Biochemist: A tyrosine on a helix near the N terminus marks this site on the target, a DnaB-like helicase N-terminal domain-containing protein from Bacillaceae.

The target sequence: MQNNYNDVYNIEAEQVVLGCILQKPELIKDATVKSEEFSWEKHQIIFKSMKALDKDGEPIDYVTLVSKLGNIKIEQIGGVSYLQQLGESVPSVEHLLHSYRIGLNITKRE

The starting 70-residue minibinder: SPLFDMIEYIEEIAKRAEQTGNPEIKKLLPEFIEAAKAAKKDPNNKELQDELERIFVKLLMALIKEAKKQ

Computed backbone of the complex, before any changes:
Amino acid sequence: MQNNYNDVYNIEAEQVVLGCILQKPELIKDATVKSEEFSWEKHQIIFKSMKALDKDGEPIDYVTLVSKLGNIKIEQIGGVSYLQQLGESVPSVEHLLHSYRIGLNITKRE
Amino acid sequence: SPLFDMIEYIEEIAKRAEQTGNPEIKKLLPEFIEAAKAAKKDPNNKELQDELERIFVKLLMALIKEAKKQ
Repeated sequence: MQNNYNDVYNIEAEQVVLGCILQKPELIKDATVKSEEFSWEKHQIIFKSMKALDKDGEPIDYVTLVSKLGNIKIEQIGGVSYLQQLGESVPSVEHLLHSYRIGLNITKRE
Repeated sequence: SPLFDMIEYIEEIAKRAEQTGNPEIKKLLPEFIEAAKAAKKDPNNKELQDELERIFVKLLMALIKEAKKQ
């Protein structure tokens, strides 16, 4: 149960990171994570393609990612629909501002 | 809901900082709180919103890296 809880949050964190980069590609410049540090192979594939686009000076978006990945890797990650799912799952600024209040509660609990 | 999911992410990050003493998470969490306070005071400021998002993503990356060690 505790191990499953940590596994779920790890995958959700990975999905949010990738989705945030899709919506705001400049975030790749500050990435401190390596592709092999993602737990899911499909996330490693996606992040590696994002890094390659950035290295080549190309924009990161759905079109460029699909082109970079190609048919085989698109199938491996679960199709273009998975990329769309990632882009739609990111938190809004409103949710981040609410997290400020939650973060204060966590800090006070210390 | 998206609000509930955000709460769980922040709580998980905080739990990791407490359990492992991860110095990157311990550094970033106060920075996130200050960025959130700044953005809340000036909610139409895009630069503050962008900074808050950058720090949040850094916290998530630190969580990914910490989970890989375990």

How do they meet?

Structural biologist: Every structure and outcome here is computed, with no experimental backing. The binder's first helix meets that tyrosine, target Tyr9, and its second touches target Tyr100. Its third lays Leu60, Met61 and Ile64 on a hydrophobic patch around target Val17. Each variant is compared with its parent, the best design so far.

Biochemist: How do Glu8→Val and Glu53→Asp affect the binder?

Structural biologist: The variant is predicted to underperform the parent. Val8 gives up a hydrogen bond and packing with target Tyr9. The shorter Asp53 keeps its salt bridge to target Lys24, so position 8 may be the costlier edit.

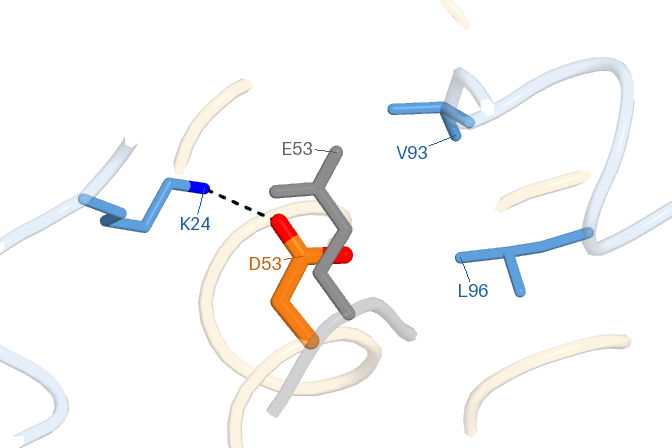
Glu53→Asp near target Lys24, Val93 and Leu96, with the old side chain gray, the new one orange and target residues blue. The close-ups each come from a single predicted structure, whose polar contacts are dashed; some don't hold up in repeat predictions, and the text doesn't count them.

Biochemist: Lys40→Ile with Leu60→Trp: good idea or bad?

Structural biologist: Bad; predicted binding drops. Ile40 removes a positive charge near target Arg101, but Trp60 loses target Val17 while keeping Ala13 and Val16. The indole may be too bulky for that patch.

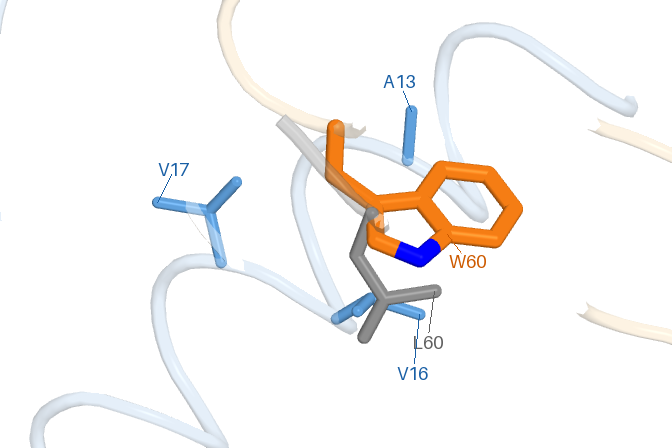
Leu60→Trp beside target Ala13, Val16 and Val17.

Biochemist: Rank Met6→Ala, Glu24→Met, Ala36→Pro and Ala67→Arg, together, against the parent.

Structural biologist: The parent is predicted to bind far more strongly. Arg67 hydrogen-bonds to target Asn10, but the binder shifts, and Ala6 leaves target Leu96 and Ser99 for Glu12. Pro36 may also distort the second helix.

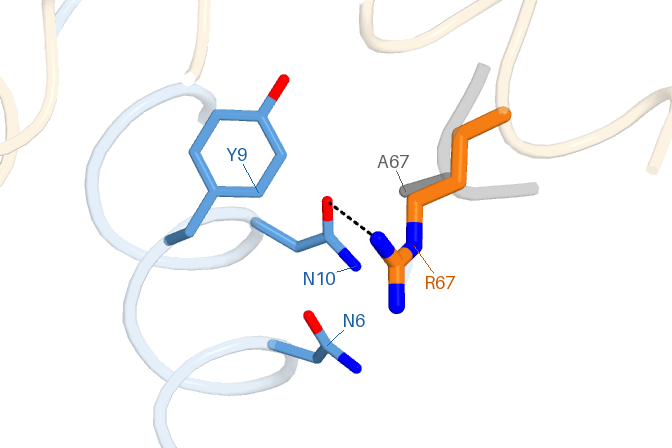
Ala67→Arg near target Asn6, Tyr9 and Asn10.

Biochemist: Do Glu53→Pro and Phe56→Ser leave binding intact?

Structural biologist: No, predicted binding suffers badly, and the pose changes. Pro53 cannot form the salt bridge to target Lys24 and probably strains the helix. Small, polar Ser56 loses the ring's packing on target Leu96.

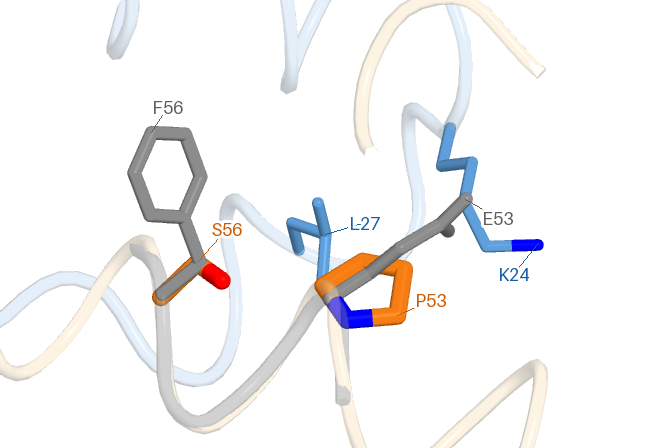
Glu53→Pro and Phe56→Ser with target Lys24 and Leu27, the old binder laid onto the new pose.

Biochemist: Evaluate Ile33→Met with Ala67→Arg.

Structural biologist: It falls short of the parent in the prediction. The two positions still touch target Tyr100 and Asn10, respectively, while binder Ile64 loses target Phe38. The longer side chains find no new partners.

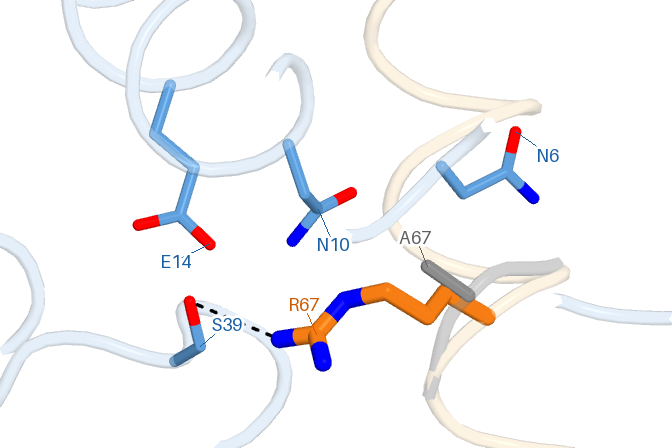
Ala67→Arg near target Asn6, Asn10, Glu14 and Ser39.

Biochemist: Are Ile7→Glu and Ile13→Ser a good idea?

Structural biologist: Yes, predicted affinity rises, and this becomes the parent. Glu7 keeps the packing on target Ile102 and adds a hydrogen bond to His98, which isoleucine's side chain cannot make. Position 13 has no steady contact before or after, though an indirect contribution is possible.

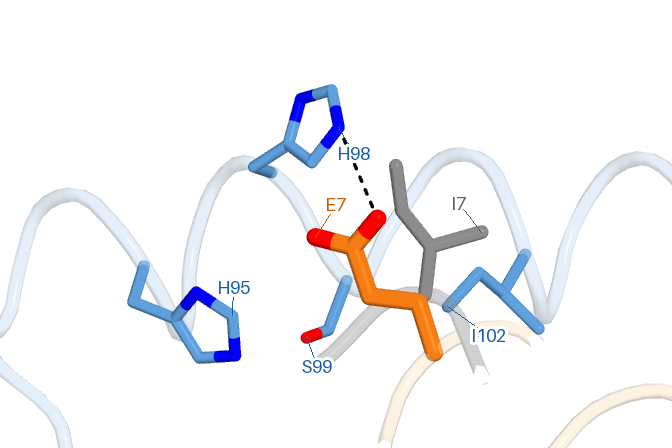
Ile7→Glu among target His95, His98, Ser99 and Ile102.

Biochemist: Which ranks higher, the parent or a variant with Glu11→Leu, Glu24→Asn, Leu29→Ile and Lys65→Glu?

Structural biologist: The parent, by prediction. Leu11 gains target Ile102 but forfeits a salt bridge to Arg109. Positions 24 and 65 lose hydrogen bonds to target Thr32, and Ile29 leaves target Ile106. Glu65 also sits beside target Glu37, where repulsion is likely.

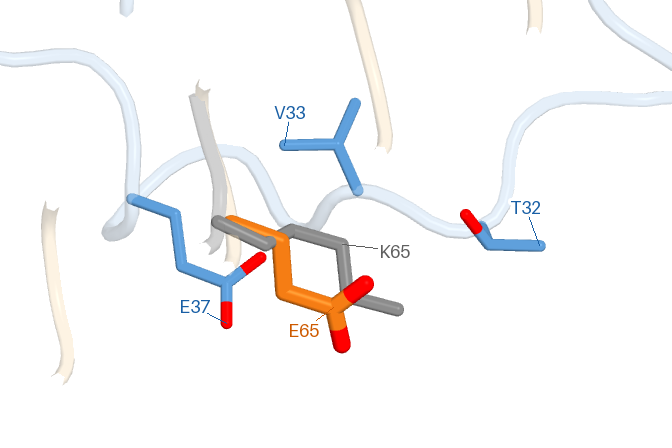
Lys65→Glu near target Thr32, Val33 and Glu37.

Biochemist: Does binding survive Leu3→Phe, Tyr9→Phe, Ala36→Gln and Ala39→Val?

Structural biologist: Yes, and it is predicted to improve, so all four carry forward. Gln36 reaches the backbone of target Leu96 with a hydrogen bond, and both it and Val39 pack against target Leu97. The new phenylalanines only graze the target, so the gain plausibly comes from the second helix.

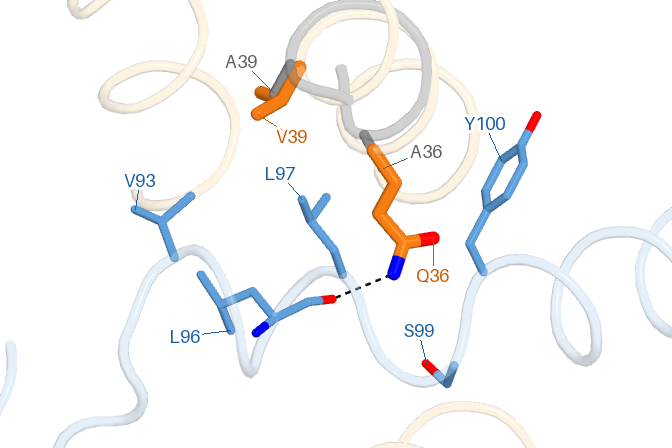
Ala36→Gln and Ala39→Val near target Leu96, Leu97 and Tyr100.

Biochemist: What is the effect of Phe32→Tyr and Glu66→Arg?

Structural biologist: The variant is expected to underperform. Tyr32 turns a glancing contact with target Leu96 into a hydrogen bond to its backbone, and position 66 stays off the interface. Binder Arg16 loses its hydrogen bond to target Asn10, but the contacts give no clear explanation.

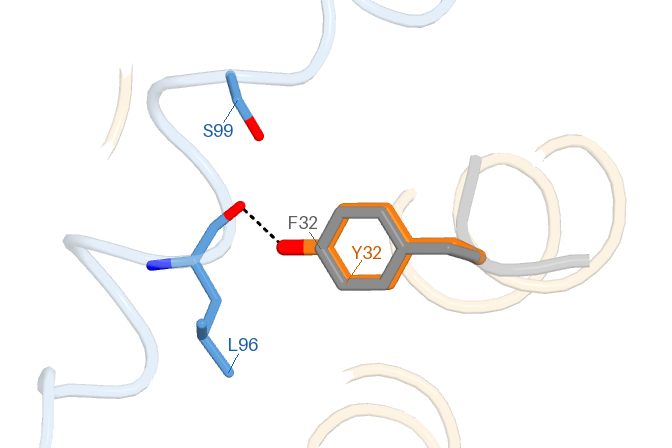
Phe32→Tyr near target Leu96 and Ser99.

Biochemist: Pro2→Phe with Glu47→Lys: good or bad?

Structural biologist: Neither, really. Predicted binding holds steady, and the parent stays. Neither position has a steady target contact before or after, which probably explains the tolerance.

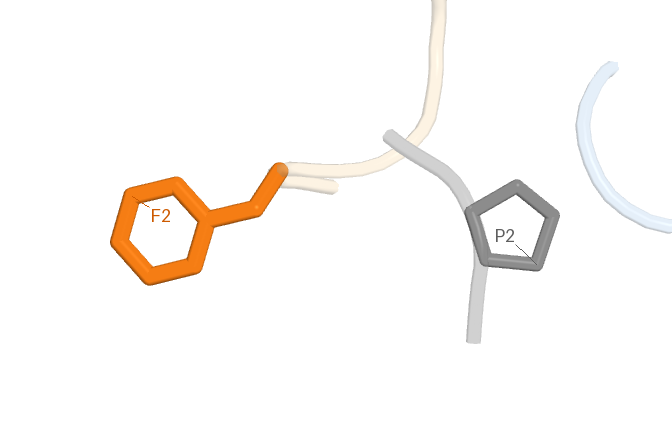
Pro2→Phe, the old binder laid onto the new pose, with no target residue close enough to draw.

Biochemist: Rank Lys40→Ala with Met61→Leu against the parent.

Structural biologist: They look equivalent in the prediction, so neither edit is kept. Leu61 covers target Val17, Ala31 and Val33 as methionine does. Ala40 keeps target Tyr100 and loses Leu97, apparently at little cost.

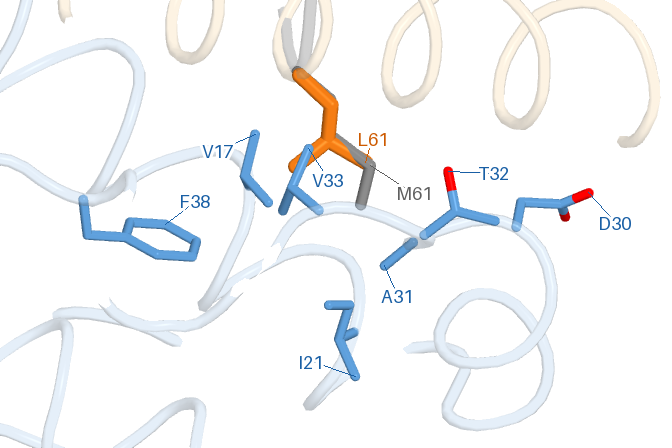
Met61→Leu beside target Val17, Ala31 and Val33.

Biochemist: Do Phe32→Leu and Ala67→Gly leave binding intact?

Structural biologist: No, they are predicted to impair it. Leu32 loses the light touch on target Leu96, while Gly67 still skims target Asn10. Such small changes explain little; glycine may loosen the helix.

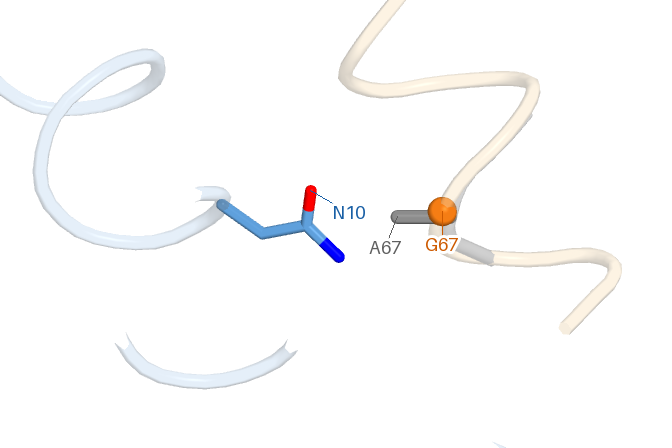
Ala67→Gly beside target Asn10.

Biochemist: Evaluate Phe9→Ala with Leu60→Ile.

Structural biologist: It is predicted to fall far below the parent. The binder moves, with Ala9 against target Tyr9 and Ile60 no longer reaching target Val16. Binder Met6 also leaves target Leu96. Removing a ring and adding a β-branch may spoil the fit of these helices.

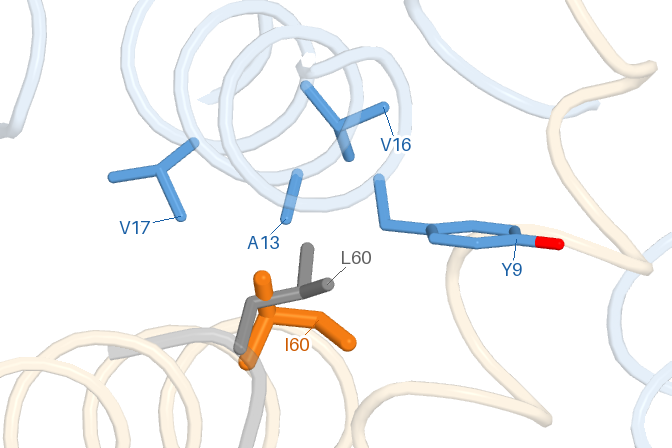
Leu60→Ile near target Tyr9, Ala13, Val16 and Val17.

Biochemist: Is Met61→Glu with Leu63→Phe a good idea?

Structural biologist: It is; predicted affinity rises, giving a new parent. Glu61 keeps the packing on target Val17, Ala31 and Val33, and adds hydrogen bonds to Thr32 and the backbones of Thr32 and Val33. Phe63 packs on target Tyr9, which leucine only brushes. The pose shifts too, setting binder Phe3 against target Gln15, Tyr82, Gln85 and Leu86. Either edit could be responsible.

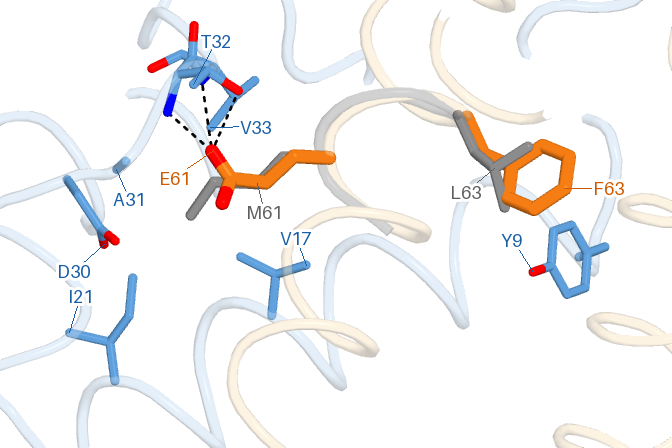
Met61→Glu and Leu63→Phe with target Tyr9, Val17, Thr32 and Val33.

Biochemist: How does Phe63→Leu with Lys68→Met rank?

Structural biologist: The parent is predicted to be stronger. Leu63 again only brushes target Tyr9, and Met68 loses the hydrogen bond to the backbone of target Glu36. The binder shifts, taking Phe3 off target Tyr82. Glu61 is still present, so it appears insufficient to offset these edits.

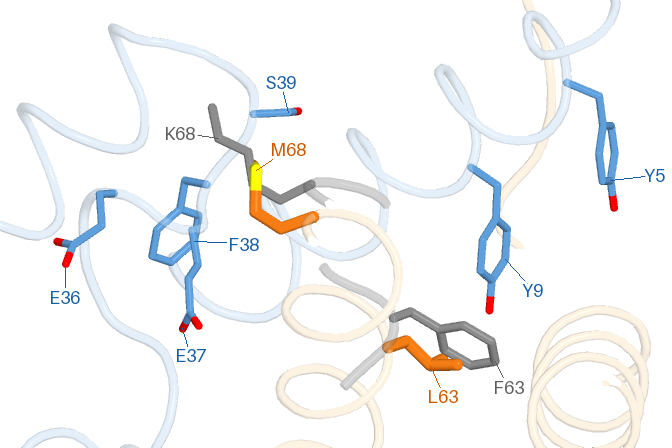
Lys68→Met and Phe63→Leu near target Tyr9, Glu36 and Glu37.

Biochemist: Is binding preserved with Pro2→Val and Arg16→Lys?

Structural biologist: No, modelled binding weakens. In this parent, Pro2 rests on target Glu88 and Arg16 on target Tyr9. Both contacts go, and a change of pose displaces binder Phe3. Arginine's flat guanidinium may suit the tyrosine ring better than lysine does.

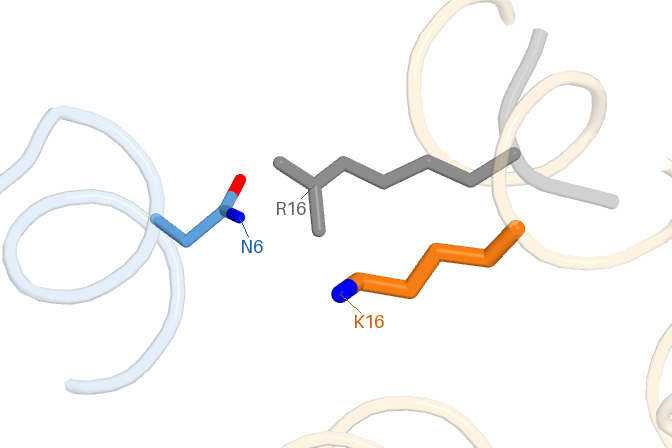
Arg16→Lys near target Asn6, the old binder laid onto the new pose.

Biochemist: Assess Phe3→Glu, Gln19→Glu, Leu29→Ile and Arg54→Gln.

Structural biologist: Together they are expected to underperform the parent. Glu3 loses all the ring's packing around target Tyr82. Neutral Gln54 gives up target Leu27 and the salt bridge to Asp30, and binder Lys58 loses that aspartate too. Positions 19 and 29 make no steady contact either way.

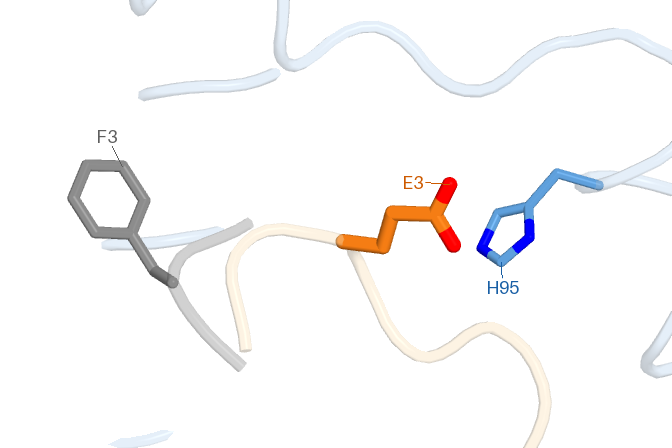
Phe3→Glu near target His95, the old binder laid onto the new pose.

Biochemist: Phe4→Ser with Glu53→Ile: good idea or bad?

Structural biologist: Bad, with a predicted drop in binding. Ser4 loses the packing on target Glu12 and Val16, and Ile53 touches target Lys24 without pairing with its charge. The binder shifts, and Phe3 again leaves target Tyr82.

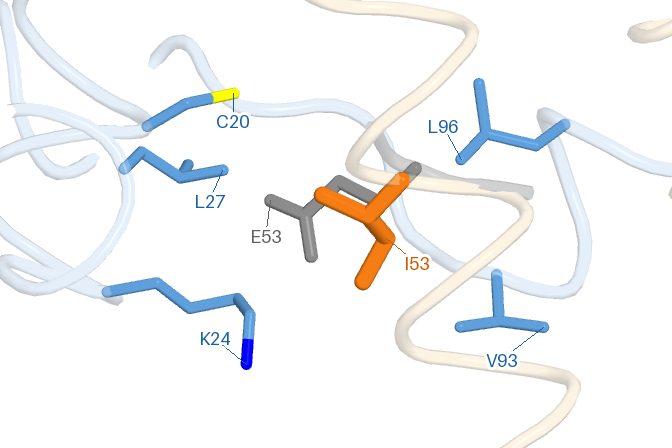
Glu53→Ile near target Cys20, Lys24 and Leu27.

Biochemist: Rank Glu7→Asp with Lys37→Asp against the parent.

Structural biologist: The parent is predicted to bind more strongly. Glu7 now only grazes target His95, whereas Asp7 hydrogen-bonds to target Ser99 and the Arg101 backbone. Asp37 loses a faint contact with target Ile106. The new bonds come with a shifted pose that pulls binder Phe3 from its site, which may outweigh them.

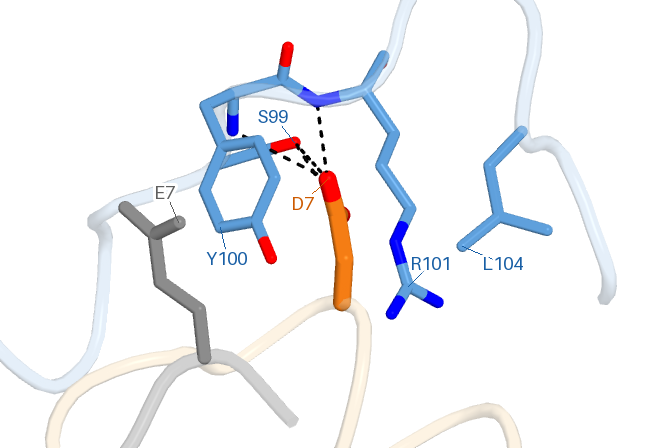
Glu7→Asp near target Ser99 and Arg101, the old binder laid onto the new pose.

Biochemist: Which design comes out best overall?

Structural biologist: The one carrying Leu3→Phe, Ile7→Glu, Tyr9→Phe, Ile13→Ser, Ala36→Gln, Ala39→Val, Met61→Glu and Leu63→Phe. It is predicted to bind far better than the start, with a confidently modelled interface.

Its sequence: SPFFDMEEFIEESAKRAEQTGNPEIKKLLPEFIEAQKAVKKDPNNKELQDELERIFVKLLEAFIKEAKKQ

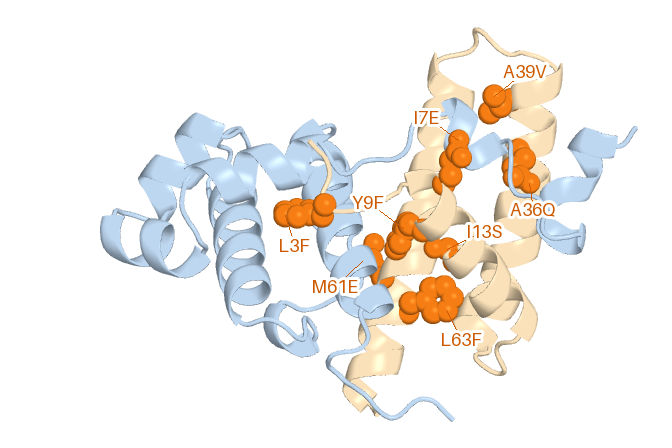
The final complex, target pale blue and binder pale orange, with side chains that differ from the start as orange spheres.

Biochemist: So what does this target want from a binder?

Structural biologist: The edits come in groups, so single-position preferences are inferences. The predictions favor a hydrophobic center, with binder Leu60 and Ile64 on the patch around target Val17 and Phe56 on target Leu96. At that patch's edge, binder Glu61 combines packing with hydrogen bonds to the target's Thr32–Val33 loop. Binder Gln36 and Val39 cover target Leu97.

They also favor rings: binder Phe9 and Phe63, joined by Arg16, around target Tyr9, Phe4 on target Val16, and Phe3 by target Tyr82. Charges should be complementary, with binder Asp50 and Glu53 facing target Lys24, Arg54 and Lys58 facing target Asp30, and Lys65 and Lys68 near target Glu37.

The predictions disfavor variants that put proline or glycine in the helices, tryptophan or isoleucine at binder position 60, or an acid beside target Glu37, as well as those that strip away interface rings or replace salt-bridging residues. An added hydrogen bond is no guarantee of better predicted binding, especially when packing is lost elsewhere.